A phenylalanine on one of the target's helices is the most distinctive residue of this site. Its aromatic ring belongs to a hydrophobic surface of leucines, valine, isoleucine and another phenylalanine, with charged and polar residues around the edge. The target was an XRE family transcriptional regulator from Micrococcus, or possibly one domain of it, and the binder was a nanobody. Every structure and every change in binding described here came from computation, not from measurement.

Target sequence: MDESEIKTALLAEIRAWMGRRQVNQSDMARHMGLTRSAVSRRMSGQQDFTFPELASIAGWLDITLAELFGPVVLQARRSPRTDMVGAGASGSLPRLDSNQQPFD

Starting nanobody: QVQLQESGGGLVQPGGSLRLSCAASGLTYRIVLMSWYRQAPGKERELVATTESDPSSTQYADSVKGRFTISRDNAKNTVSLQMNSLKPEDTAVYYCNLLAFNGNSFEIYWGQGTQVTVSS

Residues are numbered sequentially along each chain, without an antibody numbering scheme. In the starting model, the target's Phe51 was met by the binder's Val32 in CDR1 and Phe101 and Phe106 in CDR3. The binder's Leu33 lay against target Leu65 and Ala66, Leu99 against target Phe69, and Ile108 against target Ile6 and Val73. Framework residues Tyr37, Arg45 and Trp110 covered the target's Val73, Leu74 and Arg77.

Each trial made substitutions in the current lead, initially the starting nanobody, and was compared with that lead.

## Trial 1: CDR3 positions 104 and 105

According to the structural model, p.Asn104Thr + p.Ser105Asn left binding essentially unaffected. The binder's Asn104 had only grazed target Asp48, and threonine made no lasting contact. Ser105 had packed against and hydrogen-bonded to target Glu3; asparagine kept both interactions and added a hydrogen bond to target Lys7. An amide can both donate and accept hydrogen bonds, which suits these oppositely charged neighbours, but the pair brought no net benefit and was not kept.

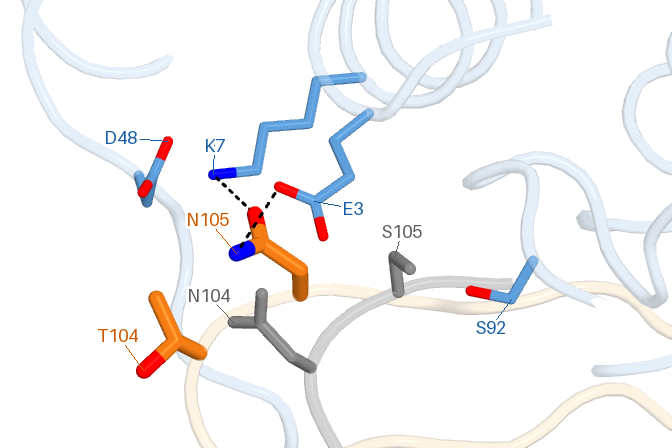
Close-up of p.Asn104Thr + p.Ser105Asn, with old side chains in gray, new ones in orange, and target residues including Glu3, Lys7 and Asp48 in blue. Here and below, any dashes link polar atoms that lie close in one sampled model; some don't hold up in repeat predictions, and the text doesn't count them.

## Trial 2: aspartate at position 29

The variant p.Tyr29Asp gave predicted affinity roughly on a par with the current lead. Neither tyrosine nor aspartate at this CDR1 position was in regular contact with the target. The binder's pose moved, but exchanging a ring for a negative charge apparently mattered little here. Tyr29 stayed.

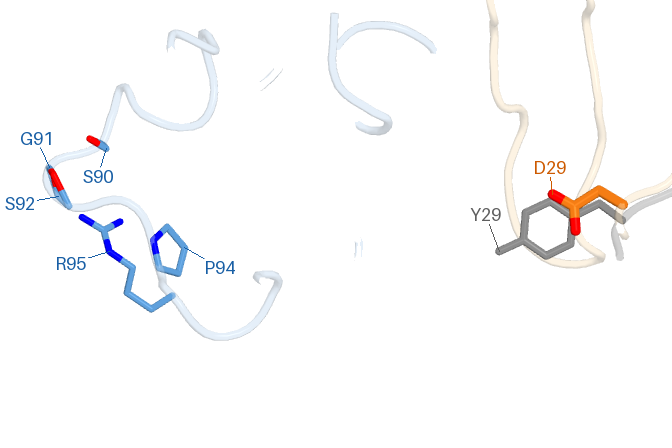
Close-up of p.Tyr29Asp with target Ser90, Gly91, Ser92, Pro94 and Arg95.

## Trial 3: glycine at position 29

Applied to this binder, p.Tyr29Gly was predicted to be about neutral for binding. Glycine, like tyrosine, did not engage the target, although the binder's Leu33 lost its contact with target Leu65 as the pose shifted. Since the side chain could be removed altogether, it probably contributed little. The current lead was unchanged.

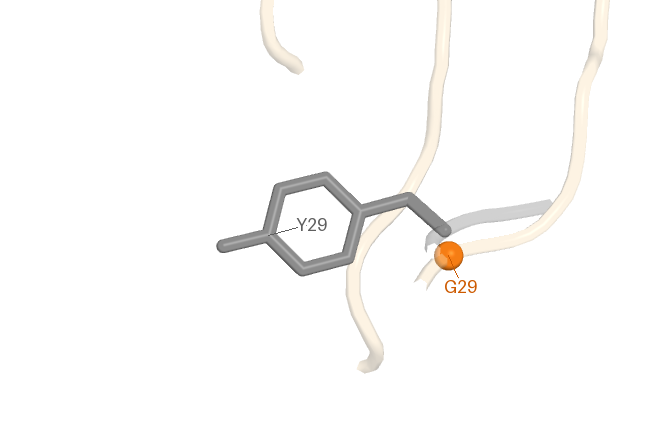
Close-up of p.Tyr29Gly, with the old binder laid onto the new pose and no target residue near enough to draw.

## Trial 4: positions 29 and 106

With p.Tyr29His + p.Phe106Arg, the binder was expected to bind far worse, and the pair was discarded. No reliable pose emerged, so the new contacts were unknown. The binder's Phe106 had sat among target Leu10, Phe51, Leu54 and Phe69, a hydrophobic setting with little to offer a charged guanidinium group. Position 29 had already tolerated very different residues, making arginine the likelier cause, though neither substitution was tested alone.

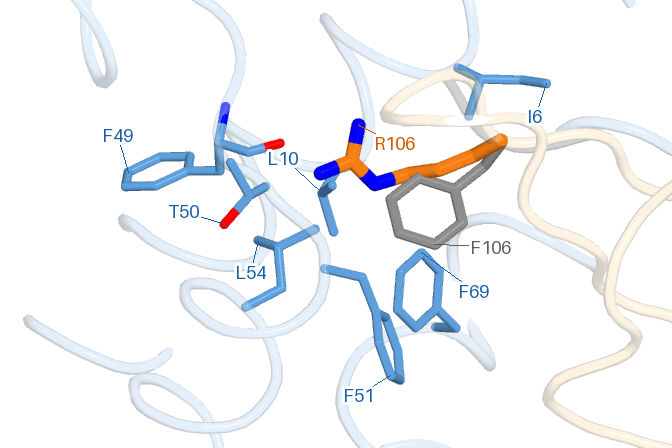
Close-up of p.Phe106Arg, laid onto the earlier design's pose, with target residues including Leu10, Phe51, Leu54 and Phe69.

## Trial 5: leucine at position 109

Once p.Tyr109Leu was introduced, the target was predicted to be held more tightly. Neither residue at this CDR3 position had a sustained contact with the target. The pose shifted, however, and the binder's Asn104 came to pack against target Asp48. Position 109 lies between the contact residues Ile108 and Trp110, so it may have acted indirectly on how the loop was presented. This variant became the current lead.

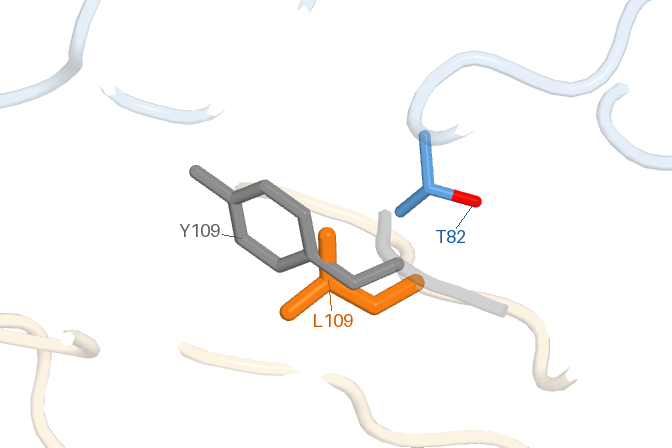
Close-up of p.Tyr109Leu with target Thr82.

## Trial 6: CDR2 position 53

Carrying p.Ser53Ile, the binder was modelled as attaching with about equal firmness. Serine had no consistent partner on the target, and isoleucine found none despite a change in pose. A larger hydrophobic side chain generally helps only if it has a surface to cover. Ser53 was retained.

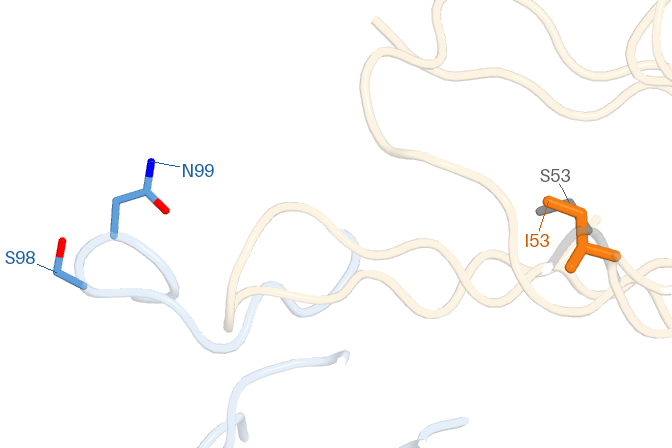
Close-up of p.Ser53Ile with target Ser98 and Asn99.

## Trial 7: glycine at position 109

According to the structural model, p.Leu109Gly decreased binding. Position 109 still made no steady contact, but the interface changed elsewhere. The binder's Gln59 gained packing against target Thr64, while Leu33 lost target Ala66 and Ile108 lost target Val72. Glycine frees the backbone and may have loosened the support for the neighbouring contact residues. Leu109 stayed.

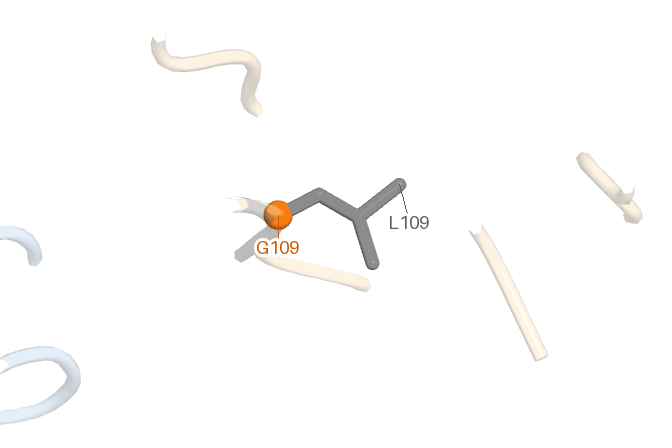
Close-up of p.Leu109Gly, with the old binder laid onto the new pose and no target residue within drawing range.

## Trial 8: phenylalanine at position 109

The variant p.Leu109Phe showed a predicted loss of affinity and was set aside. Again the substituted residue did not engage the target. The binder's Asn104 left target Asp48, Ser105 packed against target Glu3, and Phe106 exchanged target Ile6 for Phe51. Leucine had now outperformed tyrosine, glycine and phenylalanine, suggesting that a medium-sized aliphatic side chain supported this loop better than either a ring or no side chain.

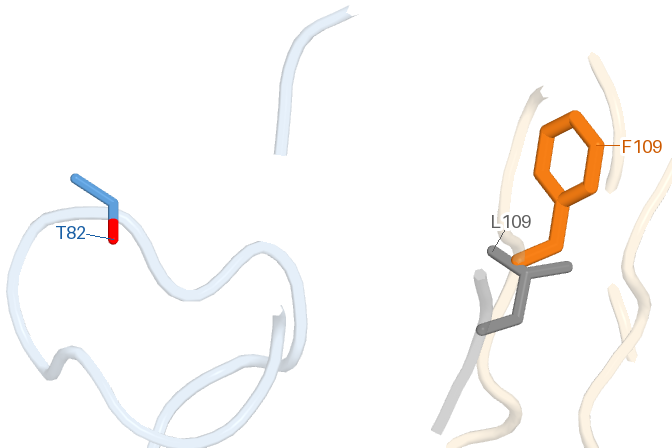
Close-up of p.Leu109Phe with target Thr82.

## Trial 9: CDR1 position 32

In this binder, p.Val32Leu was predicted to be detrimental to binding. Both side chains packed against target Phe51, so the extra carbon won no new partner. As in the preceding trial, the binder's Phe106 moved from target Ile6 to Phe51, and Asn104 lost target Asp48. The longer side chain may have disturbed how CDR1 and CDR3 shared the space around Phe51. Val32 was kept.

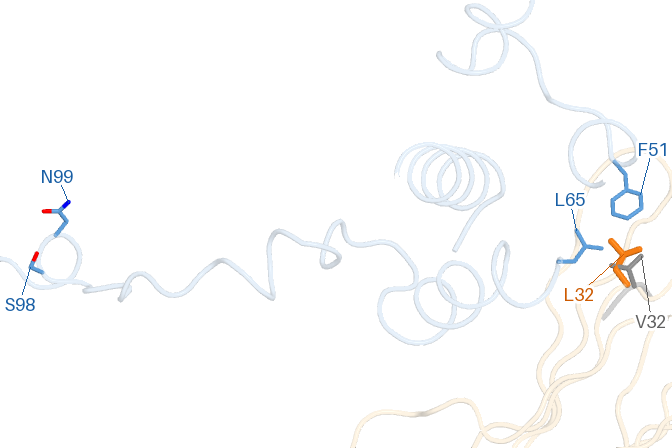
Close-up of p.Val32Leu with target Phe51, Leu65, Ser98 and Asn99.

## Trial 10: tryptophan at position 57

With p.Ser57Trp, the binder was expected to bind the target far worse. Serine at this CDR2 position had made no lasting contact, and the tryptophan variant could not be placed with confidence. The rigid, bulky indole may have crowded the edge of the interface or distorted CDR2, but there were no new contacts to confirm either idea. The substitution was dropped.

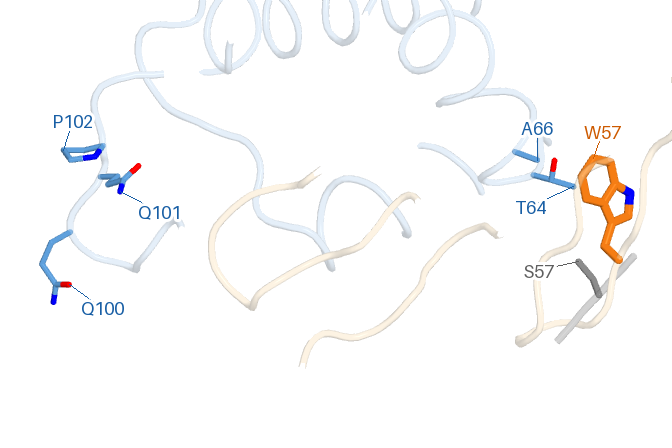
Close-up of p.Ser57Trp with target residues including Thr64 and Ala66.

## Trial 11: CDR3 position 99

After p.Leu99Tyr, the target was predicted to be held far more weakly. The binder's Leu99 had packed against target Phe69, within the hydrophobic surface, whereas the variant had no dependable pose. Tyrosine is larger and carries a hydroxyl that is costly to bury without a partner, and either feature could have spoiled the fit. Leu99 remained.

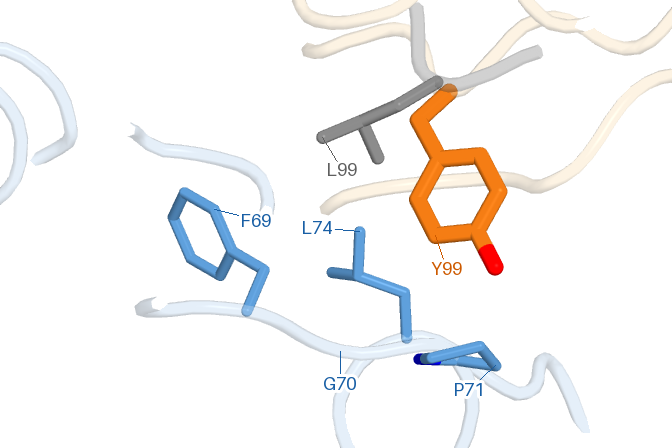
Close-up of p.Leu99Tyr with target Phe69, Gly70, Pro71 and Leu74.

## Trial 12: CDR3 positions 102 and 104

Carrying p.Asn102Lys + p.Asn104Ser, the binder was modelled as attaching more firmly. Position 102 made no steady contact before or after. The binder's Asn104 had packed against target Asp48 and Thr50, and the smaller serine kept only Asp48. Between the substitutions, Gly103 formed a new backbone-to-backbone hydrogen bond with target Phe51.

That bond may have anchored the loop well enough to outweigh packing lost elsewhere, since the binder's Leu33, Phe106 and Ile108 parted from target Leu65, Phe69 and Val72, respectively. Neither substitution could be credited alone, and both passed into the current lead.

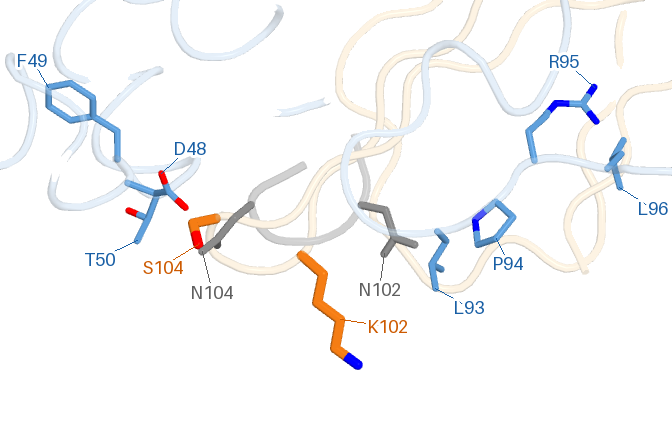
Close-up of p.Asn102Lys + p.Asn104Ser with target residues including Asp48, Phe49 and Thr50.

## Trial 13: CDR2 position 59

According to the structural model, p.Gln59Thr left binding much as it was. The binder's glutamine had hydrogen-bonded to target Thr64, while the shorter threonine made no regular contact. Water can often replace a hydrogen-bond partner at the rim of an interface, which may explain why the loss cost so little. Gln59 stayed in the current lead.

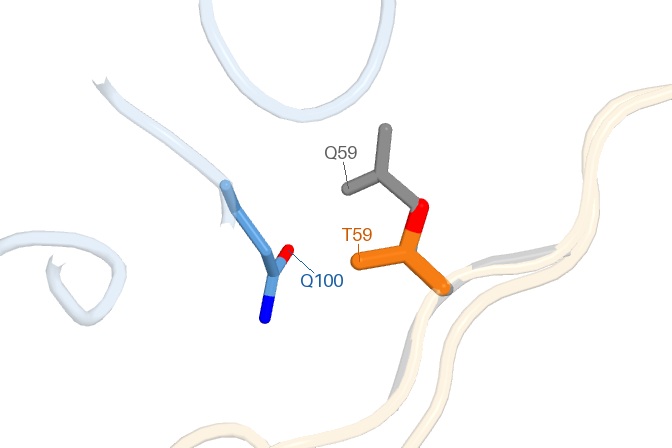
Close-up of p.Gln59Thr, with the old binder laid onto the new pose and target Gln100 drawn.

## Trial 14: positions 50 and 101

The variant p.Thr50Val + p.Phe101Trp gave a predicted loss of affinity and was not carried forward. At the binder's position 50, in CDR2, valine packed against target Ala66 just as threonine had. Phe101 had reached target Phe51, Leu54 and Phe69, but tryptophan touched only the target's Thr50 and Phe51.

The binder's Gly103 also lost its backbone bond, and Phe106 traded target Ile6 for Phe51. Leu33 regained target Leu65 and Ser105 bonded to target Glu3, evidently without compensating. A poor fit of the larger ring was a plausible cause, although a contribution from valine could not be excluded.

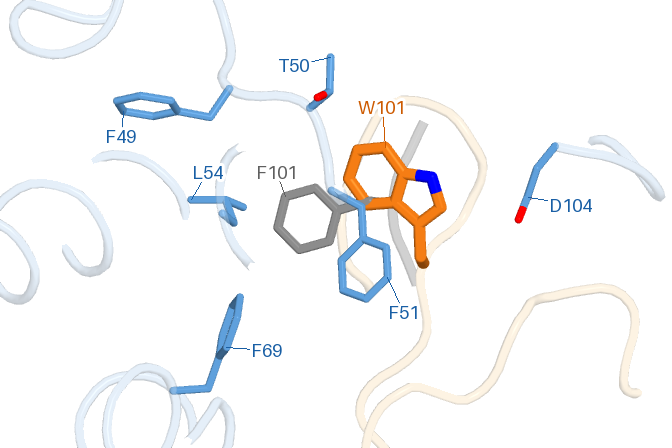
Close-up of p.Phe101Trp with target residues including Thr50, Phe51, Leu54 and Phe69.

## Trial 15: lysine at position 57

Applied to the current lead, p.Ser57Lys was predicted to be beneficial for binding. Serine had just brushed target Thr64, and lysine had no steady contact. In the shifted pose, the binder's Leu33 regained target Leu65 and Arg45 packed against target Leu74. Unlike the tryptophan tried earlier, lysine is flexible and readily solvated, so it may have turned toward water and let the binder settle. No direct contact explained the gain. This variant became the current lead.

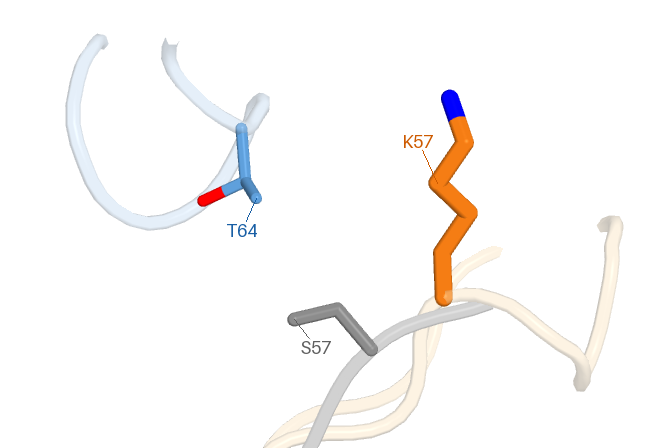
Close-up of p.Ser57Lys with target Thr64.

## Trial 16: lysine at position 30

With p.Arg30Lys, the binder was expected to bind about equally well. Neither side chain at this CDR1 position held a contact with the target, though the pose moved. The exchange preserved a long, positively charged residue, which may be why it was tolerated. Arg30 was left in place.

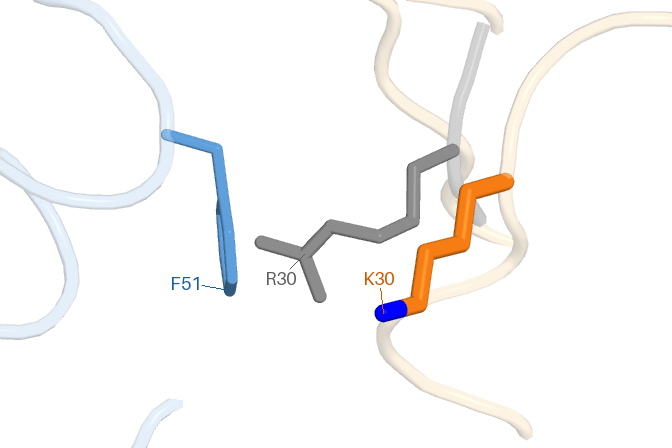
Close-up of p.Arg30Lys with target Phe51.

## Trial 17: leucine at position 30

Once p.Arg30Leu was introduced, the target was predicted to be held more weakly. Leucine made no steady contact either, but CDR3 rearranged. The binder's Phe106 left target Glu3 and Lys7 for Phe69, and Ile108 left target Ile6 for Val72 and Ala76. With lysine tolerated and leucine not, a charged or polar residue here seemed to favor the existing pose, by a route the contacts did not reveal. Arg30 again stayed.

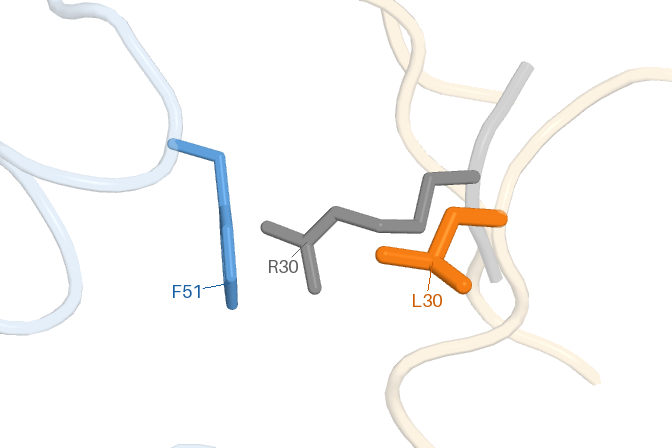
Close-up of p.Arg30Leu with target Phe51.

## Trial 18: positions 52 and 104

Carrying p.Glu52Trp + p.Ser104Leu, the binder was predicted to attach far less firmly, and no trustworthy pose was found. The binder's Glu52, in CDR2, had packed against target Leu65 and hydrogen-bonded to its backbone. Ser104 had lightly touched target Asp48, Phe49 and Thr50. Tryptophan removed the carboxylate and added bulk, while leucine put a hydrophobic group beside a largely polar loop. Either or both could have caused the loss, and the pair was rejected.

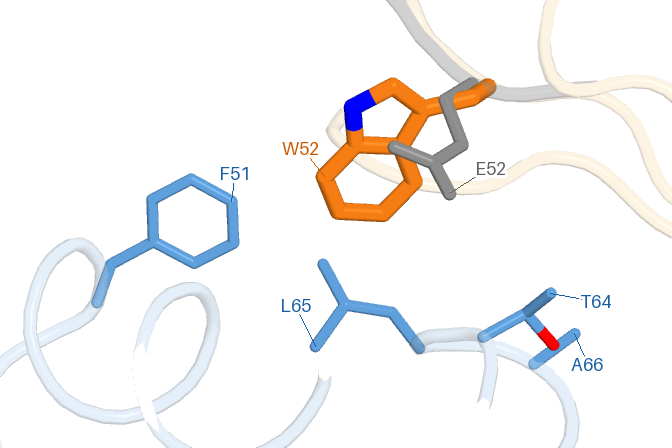
Close-up of p.Glu52Trp with target Phe51, Thr64, Leu65 and Ala66.

## The design as a whole

The best design was the lead from trial 15, carrying p.Ser57Lys + p.Asn102Lys + p.Asn104Ser + p.Tyr109Leu. It was predicted to bind far better than the starting nanobody, and its interface was modelled with confidence.

Final nanobody: QVQLQESGGGLVQPGGSLRLSCAASGLTYRIVLMSWYRQAPGKERELVATTESDPSKTQYADSVKGRFTISRDNAKNTVSLQMNSLKPEDTAVYYCNLLAFKGSSFEILWGQGTQVTVSS

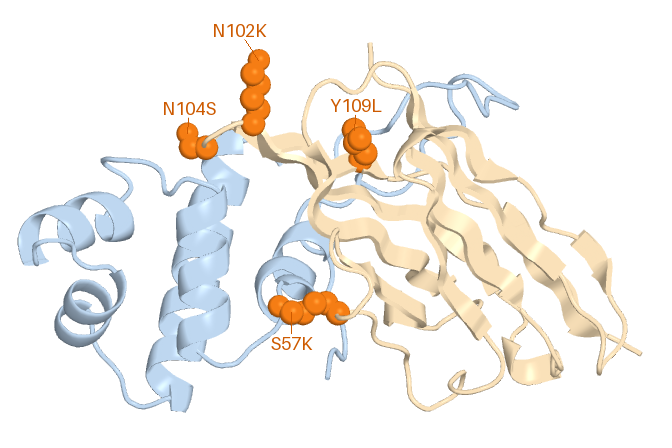
The whole final complex, with the target in pale blue, the binder in pale orange and the side chains that differ from the start as orange spheres.

## What this target wants from a binder

The predictions favored hydrophobic side chains of closely matched size at the centre. The binder's Val32 and Phe101 met target Phe51, Phe101 also reached target Leu54 and Phe69, and Leu99 packed against that same Phe69. Leu33 covered target Leu65 and Ala66. Phe106 ended up against target Glu3, Ile6 and Lys7, with Ile108 bridging target Ile6 and Val73. Framework Tyr37, Arg45 and Trp110 completed the surface over target Val73, Leu74 and Arg77.

Among polar contacts, the favored design bonded to the target's backbone, through Gly103 to Phe51, Glu52 to Leu65 and Trp110 to Val73. The side-chain bond from Gln59 to target Thr64 appeared dispensable.

The retained substitutions all lay at or beyond the edge of the contact surface and probably helped by adjusting loops and pose. There the predictions favored leucine at binder position 109, lysine at 57, and lysine at 102 together with serine at 104. They also preferred arginine or lysine to leucine at 30, while 29 and 53 tolerated change.

They disfavored larger side chains at binder positions 32 and 99, tryptophan at 57, and glycine or an aromatic ring at 109. Arginine at 106, tryptophan at 52 or 101, and leucine at 104 also called for caution, although each was tested only as part of a pair.